Designing an antibody Fv against thioredoxin

The target is thioredoxin from Comamonadaceae: MSSNPSEASVLQVVCLCADWCHNCRAYQPLFESLQRQFDGAARFAWIDIEDESEVLADIEVENFPTLLLMRGPTPLFLGPVTPQPGVLVQLVQTALDGRLPALTAAAECALAVRVHDHLAQLQN

The starting Fv, numbered sequentially along each chain: VH: EVQLVESGGGLVQPGGSLRLSCAASGFTFSRKSMHWVRQAPGKGLEWVASIYISKDIKSYADSVKGRFTISADTSKNTAYLQMNSLRAEDTAVYYCARKGSGYSGRGFAYWGQGTLVTVSS VL: DIQMTQSPSSLSASVGDRVTITCRASQSVYDRLAWYQQKPGKAPKLLIYSASNLQSGVPSRFSGSRSGTDFTLTISSLQPEDFATYYCQQSFNVEKILYTFGQGTKVEIK

Backbone model:
């Protein structure tokens, strides 16, 4: 029933943002506090859509901040978010509770695979 | 391999102009940010200007705003710093730099060798 | 504007000593702080990013930490090759893209 907790069960919360974007710069402190709040329960990452554009390939992120929530290579959420603590805490908790069904669109799945592989490379 | 090579430094009189170049290789130039940092002789590091190339978004230190212009030419994989109305306090080694990969709070992981600009009568 | 105050301006230490350099921001910069090493005649080298993350290829004797607006670079056991000047650099500003370096700390081997 439950998967091995050391494998694809760890929730990853990934911010897709750009340094030139005012909203992204303003959002950074909230993302840091969210990371501290869920330390041990989820892993957090920040991908700059310009400096790490290879990961995005042909996906365009037009609204910021945008979150990608995934378990291993499986996407659970992809979209812009309201940068408010309560909304973000609820979203992450909903994902931890297993209440976000997997996304099935081909582009979102391909993005999640690329993000998963990219983050694995950063861990060496 | 990421490589950054500055050129165009030299001796110039106050009030003069100079254009520095930063030739880049080993990465996708058109989708990155590029940065200029300078260091006056015997002094510390000072950020000068940045460009986010795909959006042509530029930012400048107050000390150079209105006098310096950062730009990029993606057909040549080269960033530029046009320096006008030069002053003695602009004398420095000028570096171009690029941020590294990683999580938030990224630093400048790649630097060129620097090019010396001397502004004196 | 955010000011970065580094201390000490210089220090002398022996090989094997634990060395601590501090950098204080005039307001919160969160974890958006990097540390650099620079040797005479050379470009700076990134040591630490995001306050505490070790850059690839940097020896593990280097570490970074944060307490509020105070940031610390520590060299756990000073080596002869660590003679250099060290700079902190912040990268947090909501209203504009801005980077600020500390004034530097020169580390001399006794």
């Amino acid at each position: 029933m439950s998967s091995n907790p050391s494998e694809a069960s760890v929730l990853q919360v990934v911010c897709l943002c750009a340094d030139w974007c005012h909203n992204c710069r303003a959002y950074q402190p909230l993302f840091e506090s969210l990371q501290r709040q869920f330390d041990g329960a989820a892993r957090f990452a920040w991908i700059d859509i310009e400096d790490e554009s290879e990961v995005l390939a042909d996906i365009e992120v037009e609204n910021f901040p945008t979150l990608l929530l995934m378990r291993g290579p499986t996407p659970l959420f992809l979209g812009p978010v309201t940068p408010q603590p309560g909304v973000l805490v609820q979203l992450v908790q909903t994902a931890l509770d297993g209440r976000l069904p997997a996304l099935t669109a081909a582009a979102e799945c391909a993005l999640a695979v690329r993000v998963h592989d990219h983050l694995a490379q950063l861990q060496n | 391999e990421v490589q950054l090579v500055e050129s165009g430094g030299g001796l110039v009189q106050p009030g003069g102009s100079l254009r520095l170049s930063c030739a880049a290789s080993g990465f996708t130039f058109s989708r990155k940010s590029m940065h200029w940092v300078r260091q006056a002789p015997g002094k510390g590091l000072e950020w000068v200007a940045s460009i986010y190339i795909s959006k042509d978004i530029k930012s400048y230190a107050d000390s150079v705003k209105g006098r310096f212009t950062i730009s990029a030419d993606t057909s040549k994989n080269t960033a530029y710093l046009q320096m006008n109305s030069l002053r003695a306090e602009d004398t420095a080694v000028y570096y171009c730099a690029r941020k590294g990969s990683g999580y938030s709070g990224r630093g400048f992981a790649y630097w060129g060798q620097g090019t010396l600009v001397t502004v004196s009568s | 504007d955010i000011q970065m105050t580094q201390s000490p301006s210089s220090l002398s230490a022996s090989v094997g000593d634990r060395v601590t350099i501090t950098c204080r921001a005039s307001q919160s910069v969160y974890d958006r702080l990097a540390w650099y090493q620079q040797k005479p005649g050379k470009a700076p080298k990134l040591l630490i990013y995001s306050a505490s993350n070790l850059q690839s290829g940097v020896p593990s004797r280097f570490s970074g930490s944060r307490s509020g607006t105070d940031f610390t670079l520590t060299i756990s056991s000073l080596q002869p090759e660590d003679f250099a000047t060290y700079y902190c650099q912040q990268s947090f500003n909501v209203e504009k893209i801005l980077y600020t370096f500390g004034q530097g700390t020169k580390v001399e081997i006794k």

Every structure and effect described here comes from computational prediction, not measurement.

1. Problem: What does VL Asp31→Ala/Arg32→Lys do in CDR-L1? Solution: The predicted effect is neutral, so the starting design remains the running best. VL Asp31 sits near the like-charged target Glu32, whereas alanine hydrogen-bonds to that residue through its backbone. VL Lys32 rests against target Gln28 and lacks the arginine's salt bridge to target Asp19. Relief from repulsion may offset the lost attraction.

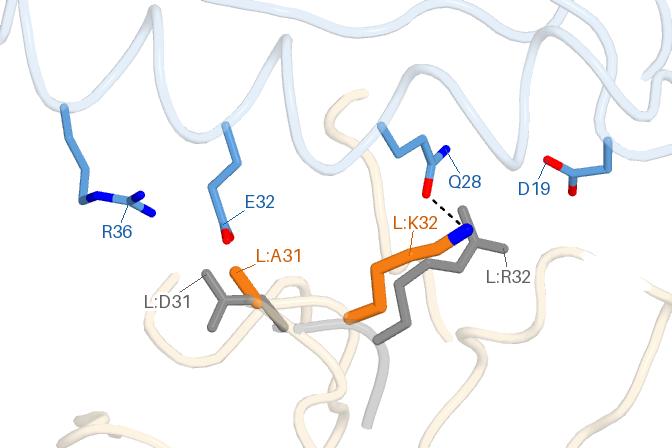
VL Asp31→Ala/Arg32→Lys, with old side chains in gray, new ones in orange, and target Asp19, Gln28, Glu32 and Arg36 in blue. These views use one predicted model apiece and draw its polar contacts as dashes; the description keeps to bonds found in a majority of the models.

2. Problem: How does VH Lys99→Arg fare in CDR-H3? Solution: It is predicted to be advantageous and becomes the running best. Lysine forms a salt bridge with target Asp19 alone, while arginine pairs with both Asp19 and Asp51. Its broad guanidinium group probably suits this acidic cluster because it can engage several carboxylates at once.

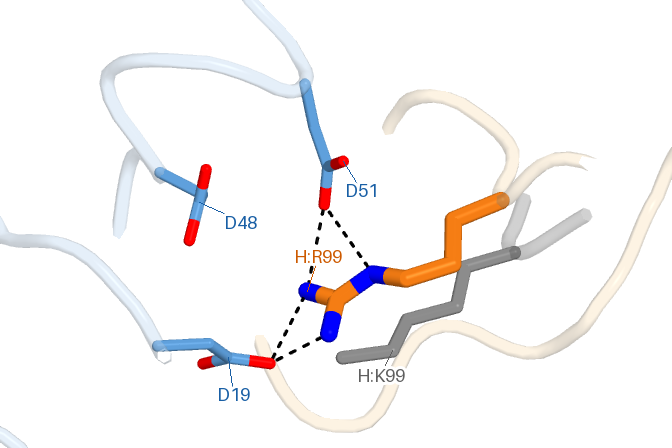
VH Lys99→Arg with target Asp19, Asp48 and Asp51.

3. Problem: What follows from VH Gly100→Ser/Ser101→Tyr with VL Val94→Ile? Solution: The variant comes out behind in the prediction. VH Tyr101 lies against target Glu52 and His118 but gives up the serine's hydrogen bond to Glu52, and nearby VH Tyr103 shifts from target Ala45 and Leu122 to Trp46. The other two positions keep their contacts, so a disturbed CDR-H3 is a plausible cause.

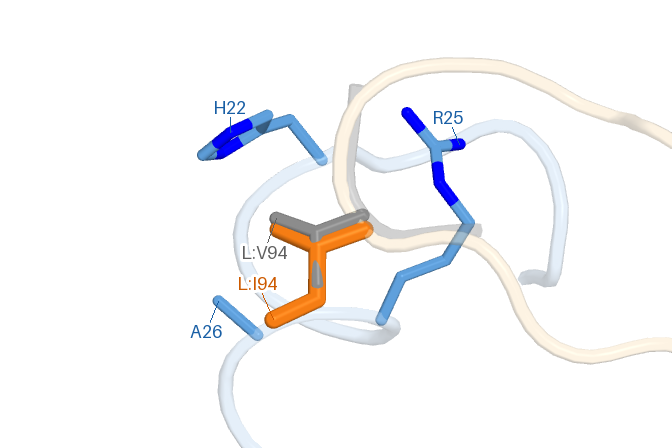
VL Val94→Ile with target His22, Arg25 and Ala26.

4. Problem: What happens with VH Arg99→Ser/Tyr103→Phe, both in CDR-H3? Solution: The predicted effect is strongly negative. VH Phe103 reaches more of the target than tyrosine does, adding Trp46, Ile47, His118 and Leu119. Serine, however, is short and uncharged, and the salt bridges to target Asp19 and Asp51 vanish. That loss likely dominates, although the two mutations are not tested separately.

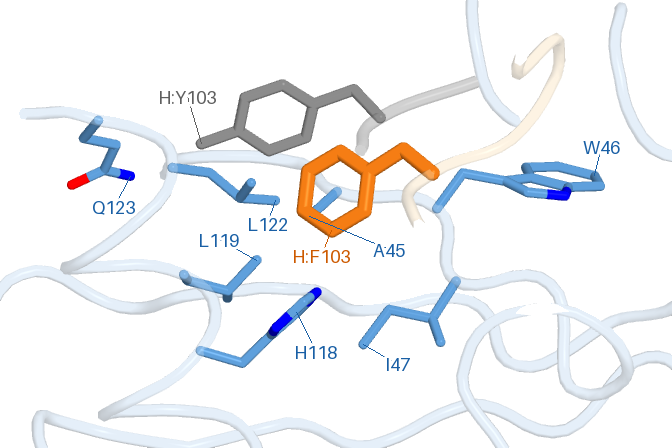
VH Tyr103→Phe with target Ala45, Trp46, Ile47, His118, Leu119 and Leu122.

5. Problem: How does VH Arg31→Tyr/Ile57→Val/Ser104→Ala perform across the three VH loops? Solution: It is predicted to be damaging. VH Tyr31 still meets target Ser53 but lacks the arginine's hydrogen bond to the backbone of target Ala57. The smaller VH Val57 stays against target Trp20, while VH Ala104 loses the serine's contact with target Trp46. Several modest losses may add up.

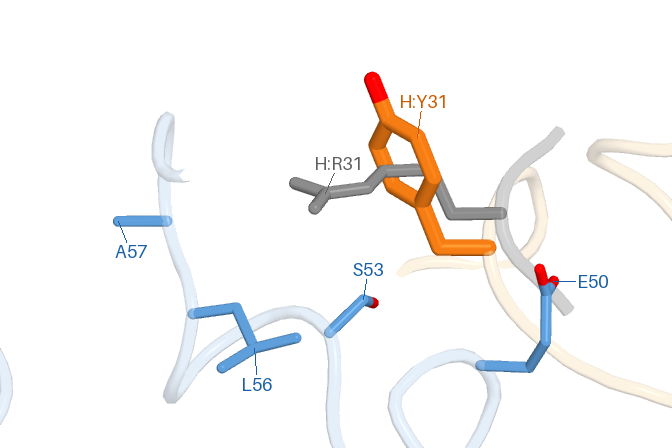
VH Arg31→Tyr with target Glu50, Ser53, Leu56 and Ala57.

6. Problem: What about VH Gly102→Glu/Tyr103→Leu with VL Ile97→Phe, in the two CDR3 loops? Solution: This variant comes out far behind in the prediction. VH Glu102 keeps the backbone hydrogen bond to target Glu52 but brings a negative charge to an acidic area. VH Leu103 retains target Leu122 and loses Ala45. VL Phe97 touches target Trp20 as isoleucine does. Repulsion and poorer packing could both contribute.

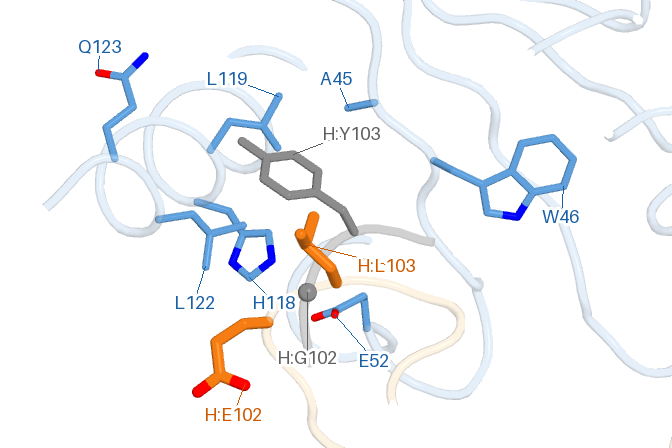
VH Gly102→Glu/Tyr103→Leu with target Ala45, Trp46, Glu52, His118 and Leu122.

7. Problem: What is the effect of VH Tyr52→Phe/Ser104→Asn, in CDR-H2 and CDR-H3? Solution: The predicted effect is positive, and both mutations join the running best. Without the hydroxyl, VH Phe52 still covers target Asp19 and Trp20 but no longer touches Glu50. VH Asn104 keeps the serine's contact with target Trp46 and adds a backbone-to-backbone hydrogen bond, which may anchor the loop to that strand.

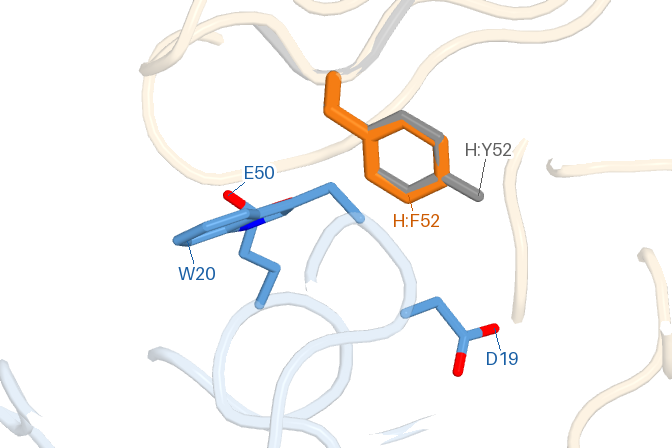
VH Tyr52→Phe with target Asp19, Trp20 and Glu50.

8. Problem: How do the same positions respond to VH Phe52→Lys/Asn104→Phe? Solution: The pair is predicted to be severely damaging. VH Lys52 touches target Trp20 and Glu50 but leaves Asp19. VH Phe104 spreads over target Asp19, Trp46 and Asp48, losing the backbone hydrogen bond. VH Lys32 also loses its salt bridge to target Glu54. A greasy ring beside carboxylates and a missing ring beside the tryptophan may both be costly.

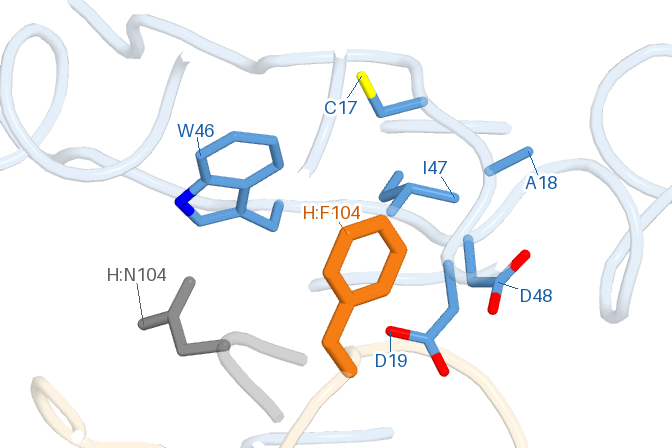
VH Asn104→Phe with target Asp19, Trp46, Ile47 and Asp48, the old binder laid onto the new pose.

9. Problem: Where does VH Arg31→Lys with VL Asp31→Gly/Val94→Ile lead? Solution: It comes out ahead in the prediction and becomes the running best. VH Lys31 stays against target Ser53 but drops the arginine's hydrogen bonds to the target backbone. VL Ile94 keeps target Arg25 and Ala26 and loses His22. Neither residue at VL 31 makes steady contact. These changes do not explain the gain, though new contacts elsewhere might: VH Gly102 hydrogen-bonds to target His118, VL Arg32 meets target Trp46, and VL Phe92 meets target Arg25.

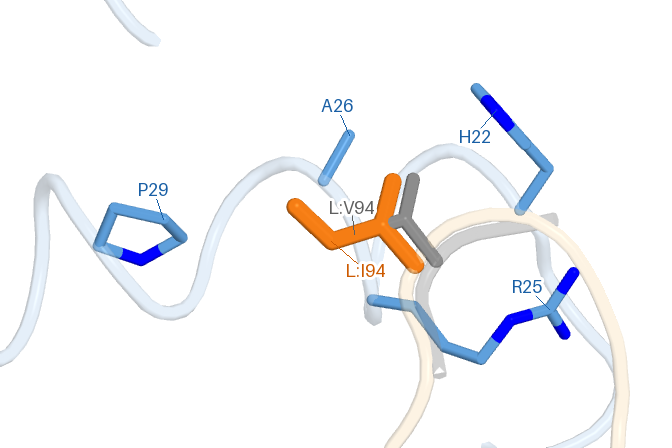
VL Val94→Ile with target His22, Arg25, Ala26 and Pro29.

10. Problem: What does VH Phe52→Leu do on its own? Solution: The predicted effect is strongly negative. Leucine touches target Trp20 and Glu50 but leaves Asp19. Its neighbors shift too, with VH Ser54 losing its hydrogen bond to target Glu50 and VH Lys55 leaving target Trp20. Hydrophobicity alone seems insufficient here, and a flat aromatic ring probably seats the loop better.

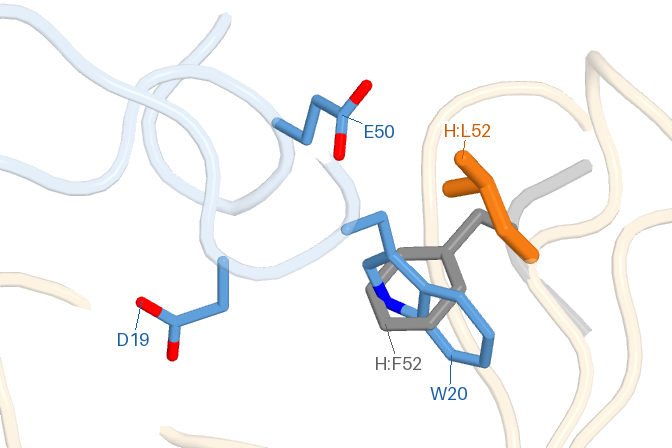
VH Phe52→Leu with target Asp19, Trp20 and Glu50.

11. Problem: How does VH Ser54→Asp fare alongside VL Ile94→Val? Solution: The pair is predicted to be tolerated, leaving the running best unchanged. At VH 54, a hydrogen bond to target Glu50 gives way to a like charge nearby. VL Val94 regains target His22 and keeps its backbone bond to target Arg25. Either the effects cancel or neither matters much.

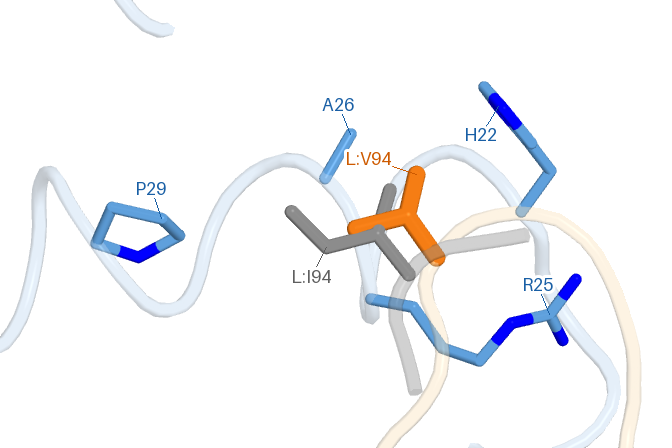
VL Ile94→Val with target His22, Arg25, Ala26 and Pro29.

12. Problem: What comes of VH Lys31→Asn/Ser54→Leu/Gly102→Lys? Solution: The variant falls far behind in the prediction. VH Asn31 hydrogen-bonds to target Ser53, but VH Leu54 loses touch with the target. VH Lys102 lacks the glycine's backbone bonds to target Glu52 and His118, and VH Lys32 loses its salt bridge to target Glu54. Both charges at VH 102 now appear in poor variants, hinting that bulk or backbone flexibility matters there.

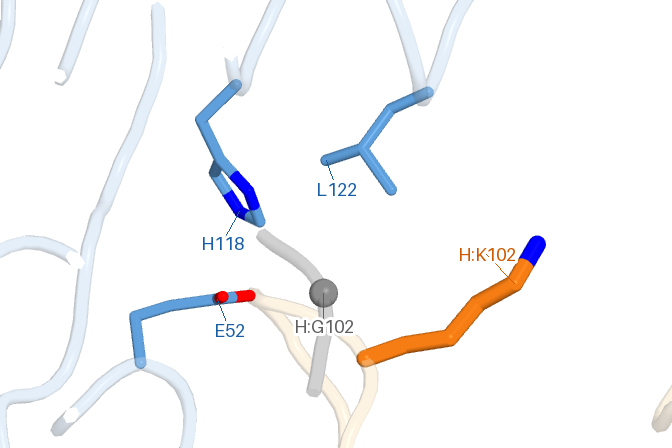
VH Gly102→Lys with target Glu52, His118 and Leu122.

13. Problem: What does VL Tyr30→Arg/Glu95→Asp do in CDR-L1 and CDR-L3? Solution: It is predicted to be damaging. The tyrosine lies across target Gln28, Pro29 and Glu32. Arginine loses Gln28 and forms a salt bridge to Glu32, while framework residue VL Arg66 loses its own bridge to that glutamate. VL 95 only grazes the target either way. The variant seems to give up a ring merely to relocate a salt bridge.

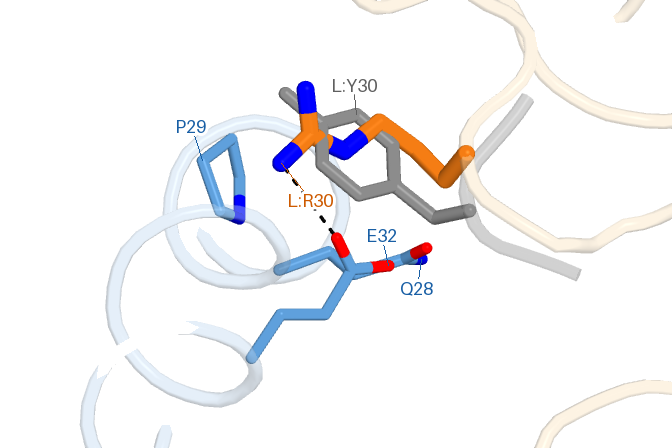
VL Tyr30→Arg with target Gln28, Pro29 and Glu32.

14. Problem: How does VH Phe52→Tyr/Arg99→Lys with VL Asn93→Glu compare? Solution: The predicted effect is negative. VH Tyr52 keeps target Asp19 and Trp20, and VL Glu93 keeps the backbone bond to target Arg25. In the running best, VH Arg99 bridges target Asp19, Asp48 and Asp51, while lysine holds only Asp19. This is the likeliest cause, in line with variant 2.

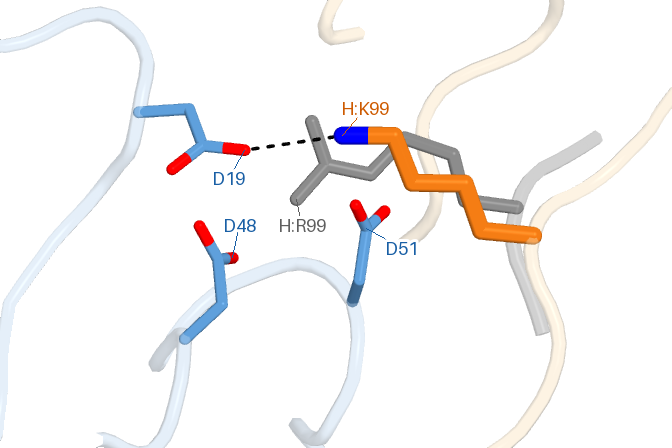
VH Arg99→Lys with target Asp19, Asp48 and Asp51.

15. Problem: What results from VH Phe52→Tyr with VL Tyr30→Phe/Glu95→Asp? Solution: It comes out level in the prediction, and the running best stays. Both rings keep their target partners, Asp19 and Trp20 for VH 52, and Gln28, Pro29 and Glu32 for VL 30. VL Asp95 remains peripheral. The hydroxyls appear to matter little, which points to VH Asn104 in variant 7 and VL Arg30 in variant 13, without isolating either.

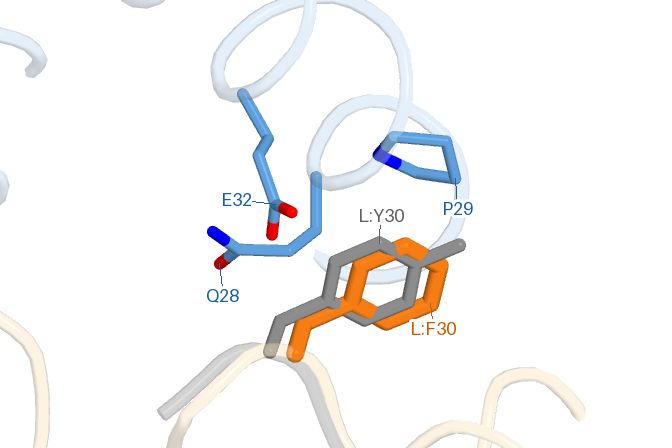
VL Tyr30→Phe with target Gln28, Pro29 and Glu32.

The best design overall is variant 9, which carries VH Arg31→Lys/Tyr52→Phe/Lys99→Arg/Ser104→Asn and VL Asp31→Gly/Val94→Ile. It comes out far ahead of the start in the prediction, with a confidently modelled interface.

Its sequence is: VH: EVQLVESGGGLVQPGGSLRLSCAASGFTFSKKSMHWVRQAPGKGLEWVASIFISKDIKSYADSVKGRFTISADTSKNTAYLQMNSLRAEDTAVYYCARRGSGYNGRGFAYWGQGTLVTVSS VL: DIQMTQSPSSLSASVGDRVTITCRASQSVYGRLAWYQQKPGKAPKLLIYSASNLQSGVPSRFSGSRSGTDFTLTISSLQPEDFATYYCQQSFNIEKILYTFGQGTKVEIK

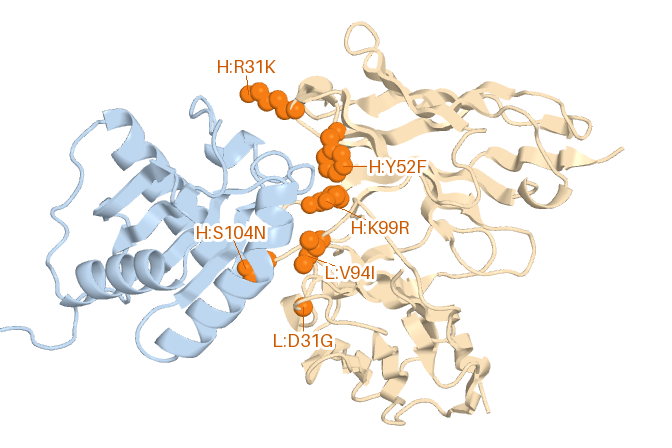
The final complex, with the target in pale blue, the binder in pale orange, and side chains that differ from the start as orange spheres.

What does this thioredoxin want from a binder? The predictions most clearly favor arginine at VH 99, facing target Asp19, Asp48 and Asp51, and an aromatic ring at VH 52, against target Asp19 and Trp20. Less directly, they favor phenylalanine or tyrosine at VL 30, over target Pro29, and a CDR-H3 that keeps Ser101 and Gly102 bonded to target Glu52, Tyr103 against target Leu122, and Asn104 paired with the backbone of target Trp46. VH Lys32 and VL Arg66 supply further salt bridges, to target Glu54 and Glu32, and either valine or isoleucine appears to suit VL 94.

The predictions argue against lysine or serine at VH 99, leucine or lysine at VH 52, and arginine at VL 30. Bulky side chains at VH 101, 102 or 104 also look unfavorable, though that evidence comes only from combined mutations.